# An antibody Fv against a bacterial protein-L-isoaspartate O-methyltransferase

The surface this binder covers on bacterial protein-L-isoaspartate O-methyltransferase takes in the N-terminus, the start of the first helix, an acidic loop and neighboring turns and strands. All structures and binding outcomes here are a model's predictions, not measurements.

Target sequence: MRYSDEEIRKYFMQLDRSRFIDEQKELAVLDRPLPIGHGQTISQPSLVLTMTLKLELDSEDKVLEIGTGSGFQTALLSKFSHAVYTVERIRALHERARERLTDLGYRNIHFHYGDGHEGWEEHAPYDKIMVTAAAEEMPENLIKQLAPGGRMIIPVGSFFGQELKLIEKDDKGRISESTIEHVMFVKFKKDVE

Starting Fv: VH: QVQLQQPGAELVKPGASVKLSCKASGYTSTKDRMHWVKQRPGRGLEWIGRISMYKGITAYNEKFKSKATLTVDKPSSTAYMALSSLTSADSAVYYCAREITRNRKEEYYWGQGTTLTVSS VL: QAVVTQESALTTSPGETVTLTCRSSTGAVTTSNYANWVQEKPDHLFTGLIGGTSNRNPGVPARFSGSLIGDKAALTITGGQTEDEAIYFCALRFKDNWVFGGGTKLTVL

Here is the predicted structure of the unmutated complex.
């Protein structure tokens, strides 16, 4: 069953961002990104919520997340989905997020250390896709892995011109695109570290 | 046009099992869900459970978890509900109700119901 | 266990506006409960009217509308007709479960 915005906001307000960082935990209440090492950040809380609400999550959804990062976004997706498949290219972040999310009791998350541009084809298609790093161009492989009736949210553009895009695939496979807002994410990089 | 076809009646003996069918036609969607509802005389409606027609994912009312099993045959667009270990309390009219999402809005369509009689 | 409560009976007249309500024992009804309204006419004829609180099924007359009023879900029939005499059930979602109300018998005199 589709989750209401109110259900998602209620859980989000209870989610403690300080549990998803190892340093500067006192800053976790601020509505801004914070560093998590390796040139990466834990996302701005209000942006995490906006992106989650735009996916229109359903209890039957199979979700692909590109950029596990701290696992903060992953936890929110996990709560409101059937299963989450999350990809992280940075081994240290991948291992730490897996440990953290397991310790916090999330049980429907599948972790992959890999290049996010490839998605995770073994378990495709996905009802919802979330990308938390800015792509210079719309990634064709991720759109191919999006199920009919699915939604994808992704930042697209250069550092000064990133727009958060919503991609919808209808039941016949036709794609539509819309812009939600201007954003600033870390770059969507190829290969692993 | 969305249509649901259910058999009109089933007569079974106590202790047996039965498999009730609900054939859907018309619209198709990856977000189709089939609900099952029990109605007994002088009693209201009870939700039994639902199944995703595309994915086969189920949810059950806890009261019916050991009584009912929901399945789907995708090629024929037919949902099934198996009821086990039948007693006279299982005598009722059973409806399927199809949930379709169009333009982000939920629509509900009901079958005519199957009257199940459990009698020796 | 959640209990969903409806008026047992209401009477109206042709052309009048009537509102049926649907209350939850667990608190205020919200959009999270995805209020559903179904009409039952003689010989177990069920017609879906409203889903997702306010979404009218195709082919359902515009005089039927769904909303939230105060702490309750509501079905409003604006300018009721004699053929609207029926039993009206609401259903509310609680997580993955649905609970039906007892039904409201609407008499149109």
């Amino acid at each position: 069953m589709r989750y209401s915005d109110e259900e998602i906001r209620k859980y989000f307000m209870q989610l403690d961002r300080s549990r998803f960082i190892d340093e500067q935990k006192e800053l976790a209440v601020l509505d801004r990104p914070l560093p998590i090492g390796h040139g990466q950040t834990i996302s701005q809380p209000s942006l995490v919520l906006t992106m989650t609400l735009k996916l229109e999550l359903d209890s039957e959804d199979k979700v692909l997340e590109i950029g596990t990062g701290s696992g903060f976004q992953t936890a929110l997706l996990s709560k409101f989905s059937h299963a989450v498949y999350t990809v992280e290219r940075i081994r240290a972040l991948h291992e730490r997020a897996r440990e953290r999310l397991t310790d916090l009791g999330y049980r429907n998350i599948h972790f992959h250390y890999g290049d996010g541009h490839e998605g995770w084809e073994e378990h495709a298609p996905y009802d919802k896709i979330m990308v938390t790093a800015a792509a210079e161009e719309m990634p064709e492989n991720l759109i191919k892995q999006l199920a009919p009736g699915g939604r994808m949210i992704i930042p697209v553009g250069s550092f000064f011109g990133q727009e958060l895009k919503l991609i919808e695939k209808d039941d016949k496979g036709r794609i539509s695109e819309s812009t939600i807002e201007h954003v600033m994410f870390v770059k969507f990089k190829k290969d692993v570290e | 046009q969305v249509q649901l076809q259910q058999p009109g009646a089933e007569l079974v003996k106590p202790g047996a099992s039965v498999k009730l069918s609900c054939k859907a036609s018309g619209y198709t969607s990856t977000k189709d869900r089939m609900h099952w509802v029990k109605q007994r005389p002088g009693r209201g409606l009870e939700w039994i459970g639902r199944i995703s027609m595309y994915k086969g994912i189920t949810a059950y009312n806890e009261k019916f978890k050991s009584k009912a099993t929901l399945t789907v045959d995708k090629p024929s667009s037919t949902a099934y509900m198996a009821l086990s270990s039948l007693t006279s309390a299982d005598s009722a009219v059973y409806y399927c109700a199809r949930e379709i999402t169009r333009n982000r809005k939920e629509e509900y369509y009901w079958g005519q119901g199957t009257t199940l009689t459990v009698s020796s | 266990q959640a209990v969903v409560t409806q008026e047992s009976a209401l009477t109206t007249s042709p052309g009048e506006t009537v509102t049926l309500t649907c209350r939850s024992s667990t608190g205020a009804v919200t959009t999270s409960n995805y209020a559903n309204w179904v009409q039952e006419k003689p010989d177990h004829l069920f017609t879906g009217l409203i889903g997702g609180t306010s979404n009218r099924n195709p082919g359902v007359p515009a005089r039927f509308s769904g909303s939230l009023i105060g702490d309750k879900a509501a079905l409003t029939i604006t300018g009721g007709q004699t053929e609207d005499e029926a039993i009206y059930f609401c259903a509310l979602r609680f997580k993955d479960n649905w609970v039906f109300g007892g039904g409201t018998k609407l008499t149109v005199l």

Binder residues carry H: (heavy chain) or L: (light chain) and are numbered sequentially along each chain; target residues have no prefix. Each round modifies the best design so far, called the template, and is compared with it.

## CDR-H2 and the light-chain loops

What happens when H:Lys55His is paired with L:Asn57Gln? The pair is predicted to diminish binding. H:Lys55 forms a salt bridge with Asp127 and a hydrogen bond to the Glu60 backbone, while L:Asn57 has no consistent contact. The variant cannot be placed reliably. Shorter, mostly neutral histidine is the likelier cause, though neither substitution is tested alone.

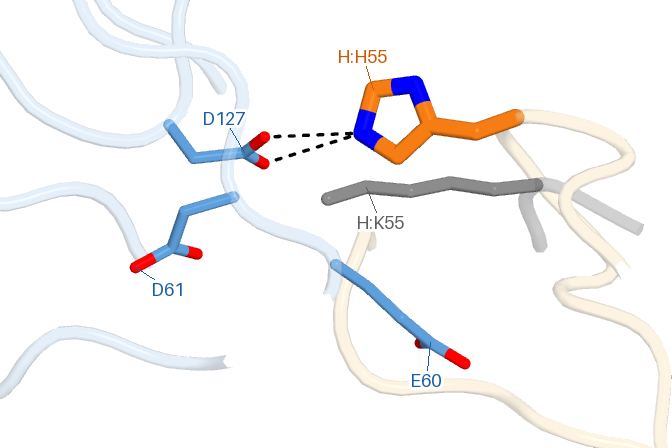
H:Lys55His near Glu60, Asp61 and Asp127, with the old side chain gray, the new one orange and target residues blue. These views use one predicted model apiece and draw its polar contacts as dashes; the text counts only contacts that most of the models share.

How does H:Lys55Asp fare? Predicted affinity is lower, and the model again finds no convincing placement. Aspartate would bring negative charge toward Asp127 and Glu60, so both rounds suggest that this site prefers a long, positive side chain.

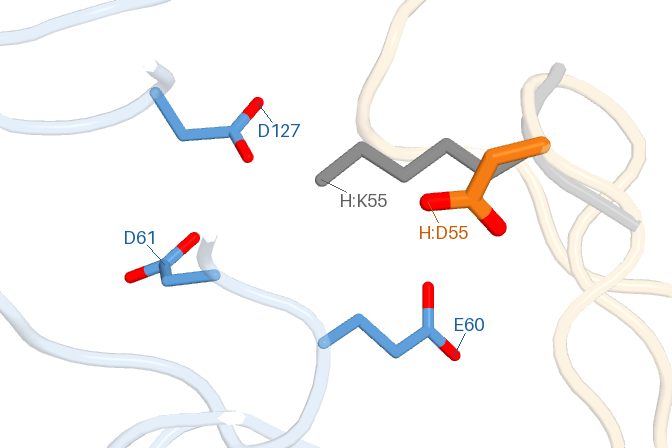
H:Lys55Asp laid onto the earlier pose, beside Glu60, Asp61 and Asp127.

What do L:Ser32His and L:Arg93Tyr do together? Predicted binding hardly changes. Histidine keeps serine's hydrogen bond to Ser4 and rests against that residue instead of Glu7. Tyrosine retains arginine's contact with Met1 but loses the Glu7 salt bridge and the bond to the Arg2 backbone. Elsewhere, L:Tyr34 gains contact with Met1 and H:Thr30 loses its bond to Asp171. New packing may offset the polar losses; the starting design remains the template.

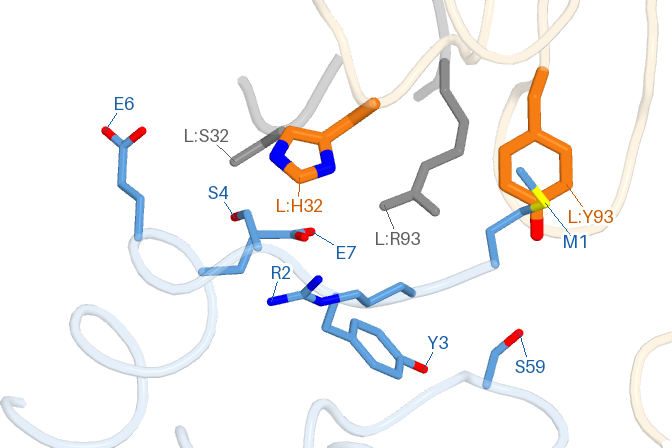
L:Ser32His and L:Arg93Tyr with Met1, Arg2, Ser4 and Glu7.

## The heavy-chain loops and the acidic patch

Where does H:Lys31Leu lead? It is predicted to impair binding, and no dependable pose emerges. This CDR-H1 lysine only grazes Gly149, so its contacts do not explain the result. Its charge may help near an acidic surface.

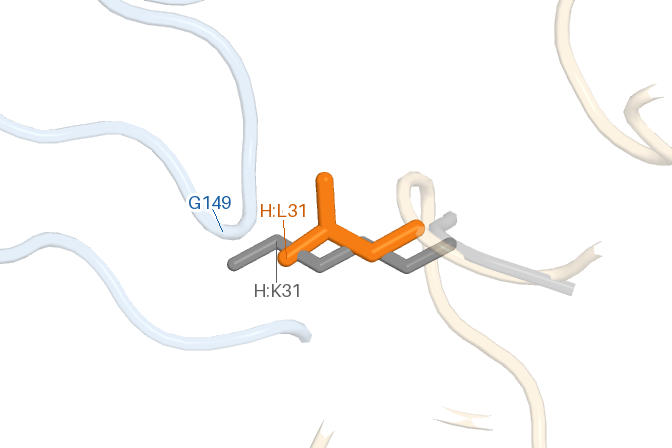
H:Lys31Leu beside Gly149.

What is the effect of H:Ile57Phe? This CDR-H2 substitution is predicted to improve binding. Isoleucine lies against Glu60; the broader ring keeps that contact and also reaches His82, probably burying more surface. Elsewhere, H:Glu106 gains a salt bridge with Arg2, and L:Tyr34 settles against Ser4. The variant becomes the template.

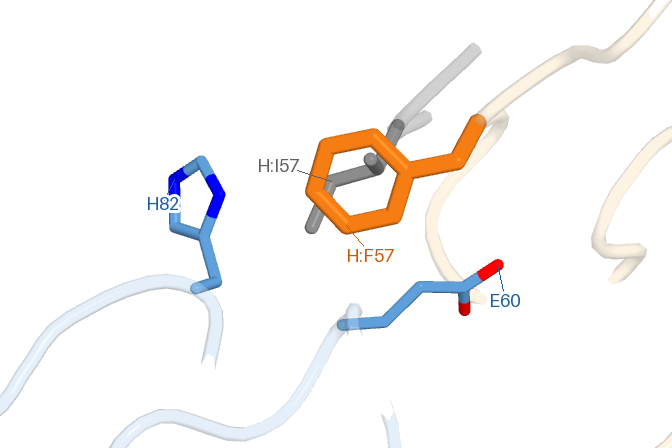
H:Ile57Phe with Glu60 and His82.

What if H:Arg33Lys accompanies the reversion H:Phe57Ile? The design is predicted to bind far worse and has no reliable pose. The template's H:Arg33 bridges both Asp58 and Glu60, and its H:Phe57 covers Glu60 and His82. Since the starting design docks with isoleucine, the lost pose points to lysine, whose single amino group probably cannot span two carboxylates as arginine does.

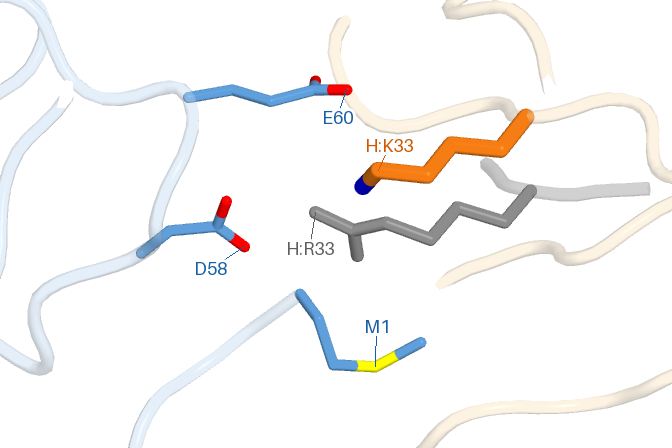
H:Arg33Lys with Met1, Asp58 and Glu60.

How do H:Arg50Tyr and H:Arg104Tyr perform? Together they are predicted to destabilize the complex. H:Tyr50 touches Met1 and trades a Glu60 salt bridge for a hydrogen bond. In CDR-H3, H:Tyr104 keeps the backbone bond to Arg2 but abandons the Glu56 salt bridge, lying against Arg151 and Glu168 and bonding to the Gly149 and Gly150 backbone. H:Tyr27 also bonds to Asp171. These neutral contacts apparently do not repay the lost charge pairing.

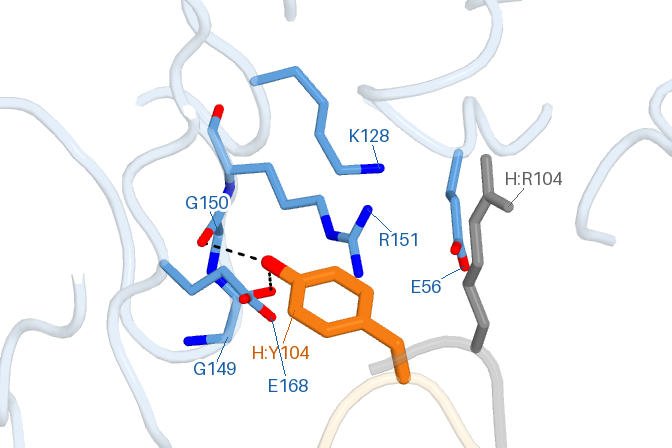
H:Arg104Tyr with Glu56, Gly149, Gly150, Arg151 and Glu168, the old binder laid onto the new pose.

What follows from H:Thr30Leu with H:Ser52Asn? Predicted affinity stays about level. Threonine only skims Pro148, Gly149 and Asp171, whereas leucine sits against Pro148. Asparagine preserves serine's hydrogen bond to Glu60 and adds packing there. The extra contact brings no clear benefit, and the template stands.

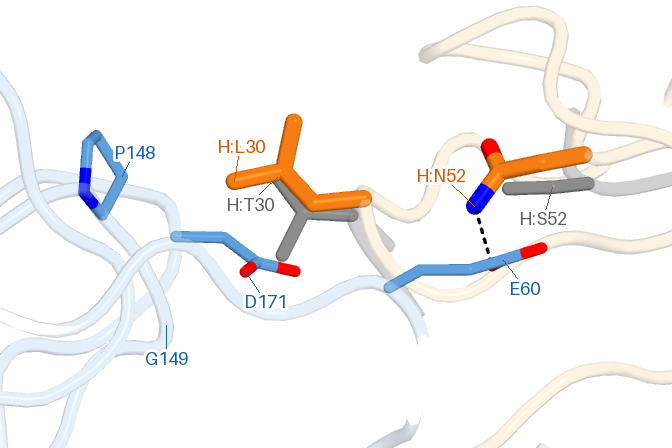
H:Thr30Leu and H:Ser52Asn with Glu60, Pro148, Gly149 and Asp171.

## CDR-H1, CDR-H3 and the target's N-terminal region

What comes of combining H:Lys31Arg and L:Tyr34Phe? The combination is predicted to boost binding. Lysine has no lasting contact, but arginine bonds to the Glu56 backbone, despite approaching the like-charged Lys128. In CDR-L1, phenylalanine gives up tyrosine's bonds to the Arg2 and Ser4 backbone and lies against both residues. Arginine's reach or the ring's packing could be responsible; both substitutions enter the template.

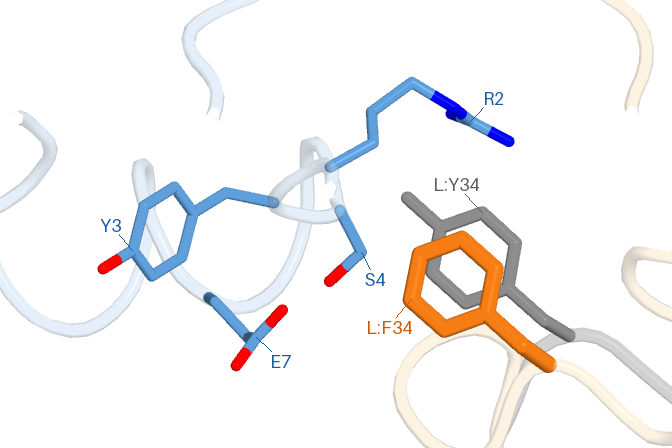
L:Tyr34Phe with Arg2, Tyr3, Ser4 and Glu7.

How about H:Thr30Val? Predicted binding is essentially unchanged. Valine has threonine's shape without the hydroxyl and merely brushes Pro148. Threonine's contacts are already faint in this template, so there seems little to lose, and it stays.

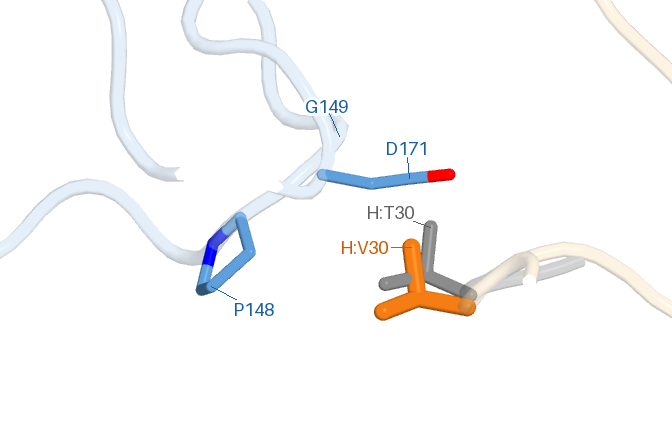
H:Thr30Val near Pro148, Gly149 and Asp171.

What results from H:Arg104Lys plus L:Phe34His? Predicted affinity is much lower. Lysine moves the salt bridge from Glu56 to Asp5 and lies against Arg2 and Glu56. The smaller, more polar histidine barely reaches Arg2, Ser4 and Glu7. L:Thr31 gains a bond to Glu6, but H:Glu106 loses its bridge to Arg2. A looser hold on the N-terminus is a plausible cause, though this round cannot separate the substitutions.

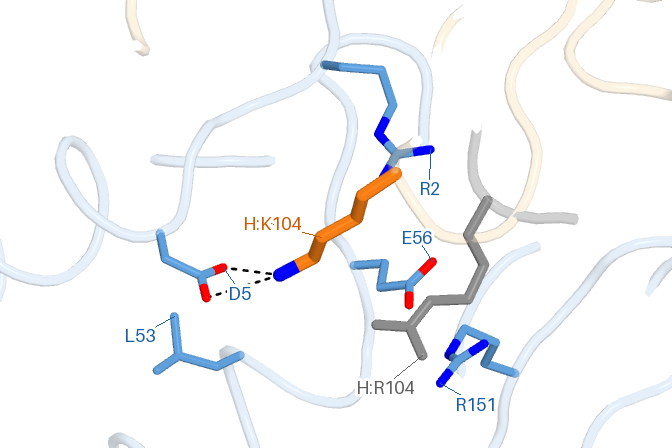
H:Arg104Lys with Arg2, Asp5, Leu53, Glu56 and Arg151.

What do H:Arg50Phe and L:Ser32Thr change? The complex is predicted to be about as stable as before. Phenylalanine keeps the Met1 contact without the Glu60 salt bridge. Threonine retains serine's contacts with Ser4 and Glu7 but drops the bond to Glu6. L:Trp98 replaces L:Asp96 against Met1. The lost bridge seems dispensable, perhaps because H:Arg33 also pairs with Glu60. Neither substitution is kept.

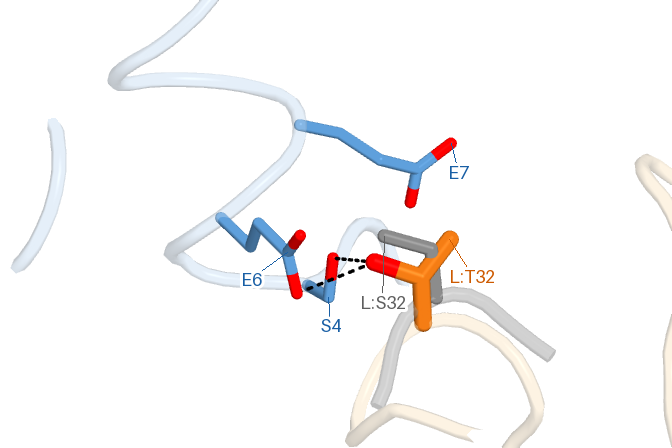
L:Ser32Thr with Ser4, Glu6 and Glu7.

What happens with H:Asp32Gly and H:Arg104Lys? This pair is predicted to stabilize the complex, and it becomes the template. Arginine bridges Glu56 but sits near positive Arg151. Lysine instead bridges Asp5, bonds to the Leu53 backbone and nestles against Arg2, Asp5 and Glu56, with backbone hydrogen bonds to Arg2 and Glu56.

Neither H:Asp32 nor H:Gly32 makes steady contact, yet H:Thr30 now engages Asp171, and H:Arg31 leaves Lys128 to bridge Asp127. Glycine may let CDR-H1 relax while removing an unhelpful negative charge. Credit cannot be divided, but lysine's opposite outcome alongside L:His34 shows how much the accompanying substitution matters.

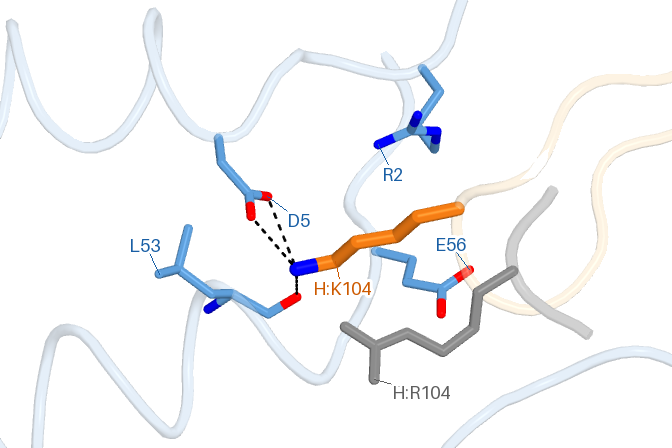
H:Arg104Lys with Arg2, Asp5, Leu53 and Glu56, the old binder laid onto the new pose.

What does H:Arg50Lys do alone? It leaves predicted binding much the same. Lysine loses the Glu60 salt bridge and scarcely touches Met1, while H:Lys104 loses its backbone bond to Glu56. Again the bridge appears optional. The template keeps arginine.

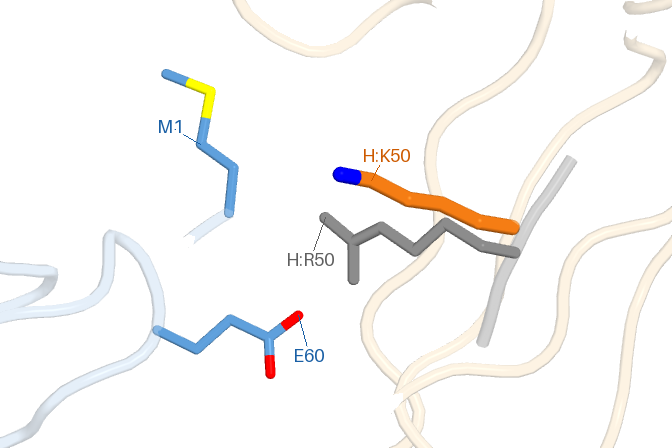
H:Arg50Lys near Met1 and Glu60.

How does the design respond to H:Ser52His with H:Lys104Trp? The pair is predicted to diminish binding sharply. Histidine loses serine's hydrogen bond to Glu60. Tryptophan forfeits lysine's network with Arg2, Asp5, Leu53 and Glu56, instead lying against Arg151 and Glu168 and bonding to the latter. H:Thr30 also releases Asp171. As with tyrosine, a bulky neutral ring seems ill suited to the acidic site, although histidine may share the blame.

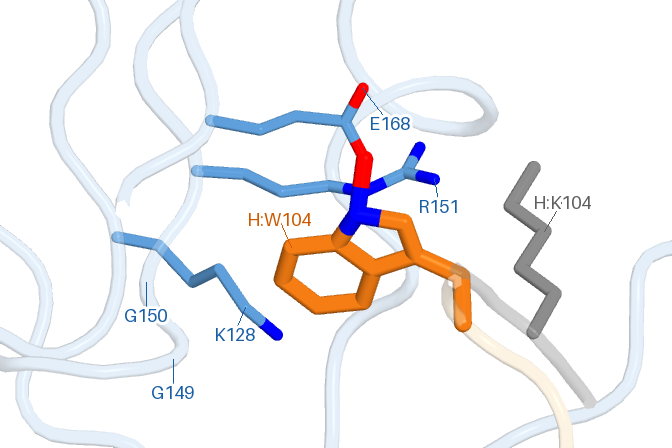
H:Lys104Trp with Gly149, Gly150, Arg151 and Glu168, the old binder laid onto the new pose.

## The whole interface

The best design carries H:Lys31Arg, H:Asp32Gly, H:Ile57Phe, H:Arg104Lys and L:Tyr34Phe. It is predicted to bind far better than the start, with a confidently modelled interface.

Final Fv: VH: QVQLQQPGAELVKPGASVKLSCKASGYTSTRGRMHWVKQRPGRGLEWIGRISMYKGFTAYNEKFKSKATLTVDKPSSTAYMALSSLTSADSAVYYCAREITRNKKEEYYWGQGTTLTVSS VL: QAVVTQESALTTSPGETVTLTCRSSTGAVTTSNFANWVQEKPDHLFTGLIGGTSNRNPGVPARFSGSLIGDKAALTITGGQTEDEAIYFCALRFKDNWVFGGGTKLTVL

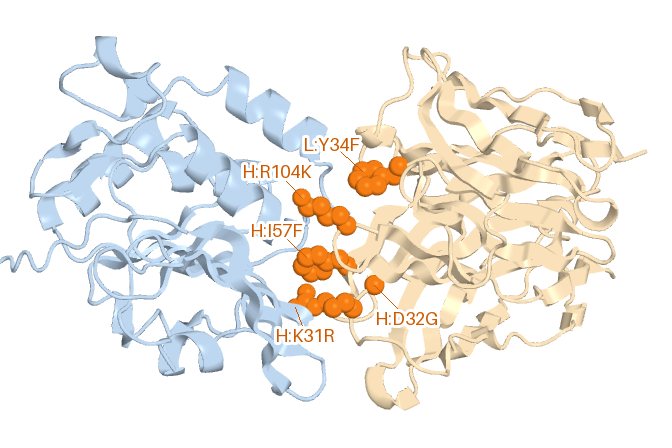
The final complex, target pale blue and binder pale orange, with side chains that differ from the start as orange spheres.

The predictions favor long, positive side chains facing the target's carboxylates: H:Arg33 at Asp58 and Glu60, H:Lys55 and H:Arg31 at Asp127, and H:Lys104 at Asp5, adopted together with H:Gly32. They also favor aromatic packing by H:Phe57 at Glu60 and His82 and, in combination with H:Arg31, by L:Phe34 at Arg2 and Ser4. A small hydrogen-bonding residue at H:52 suits Glu60, while H:30, H:50, L:32 and L:93 tolerate some variation.

The predictions argue against removing the positive charge at H:31 or H:55 and against lysine at H:33. On the evidence of paired substitutions only, they also discourage aromatic rings at H:104 and histidine at H:52 or L:34.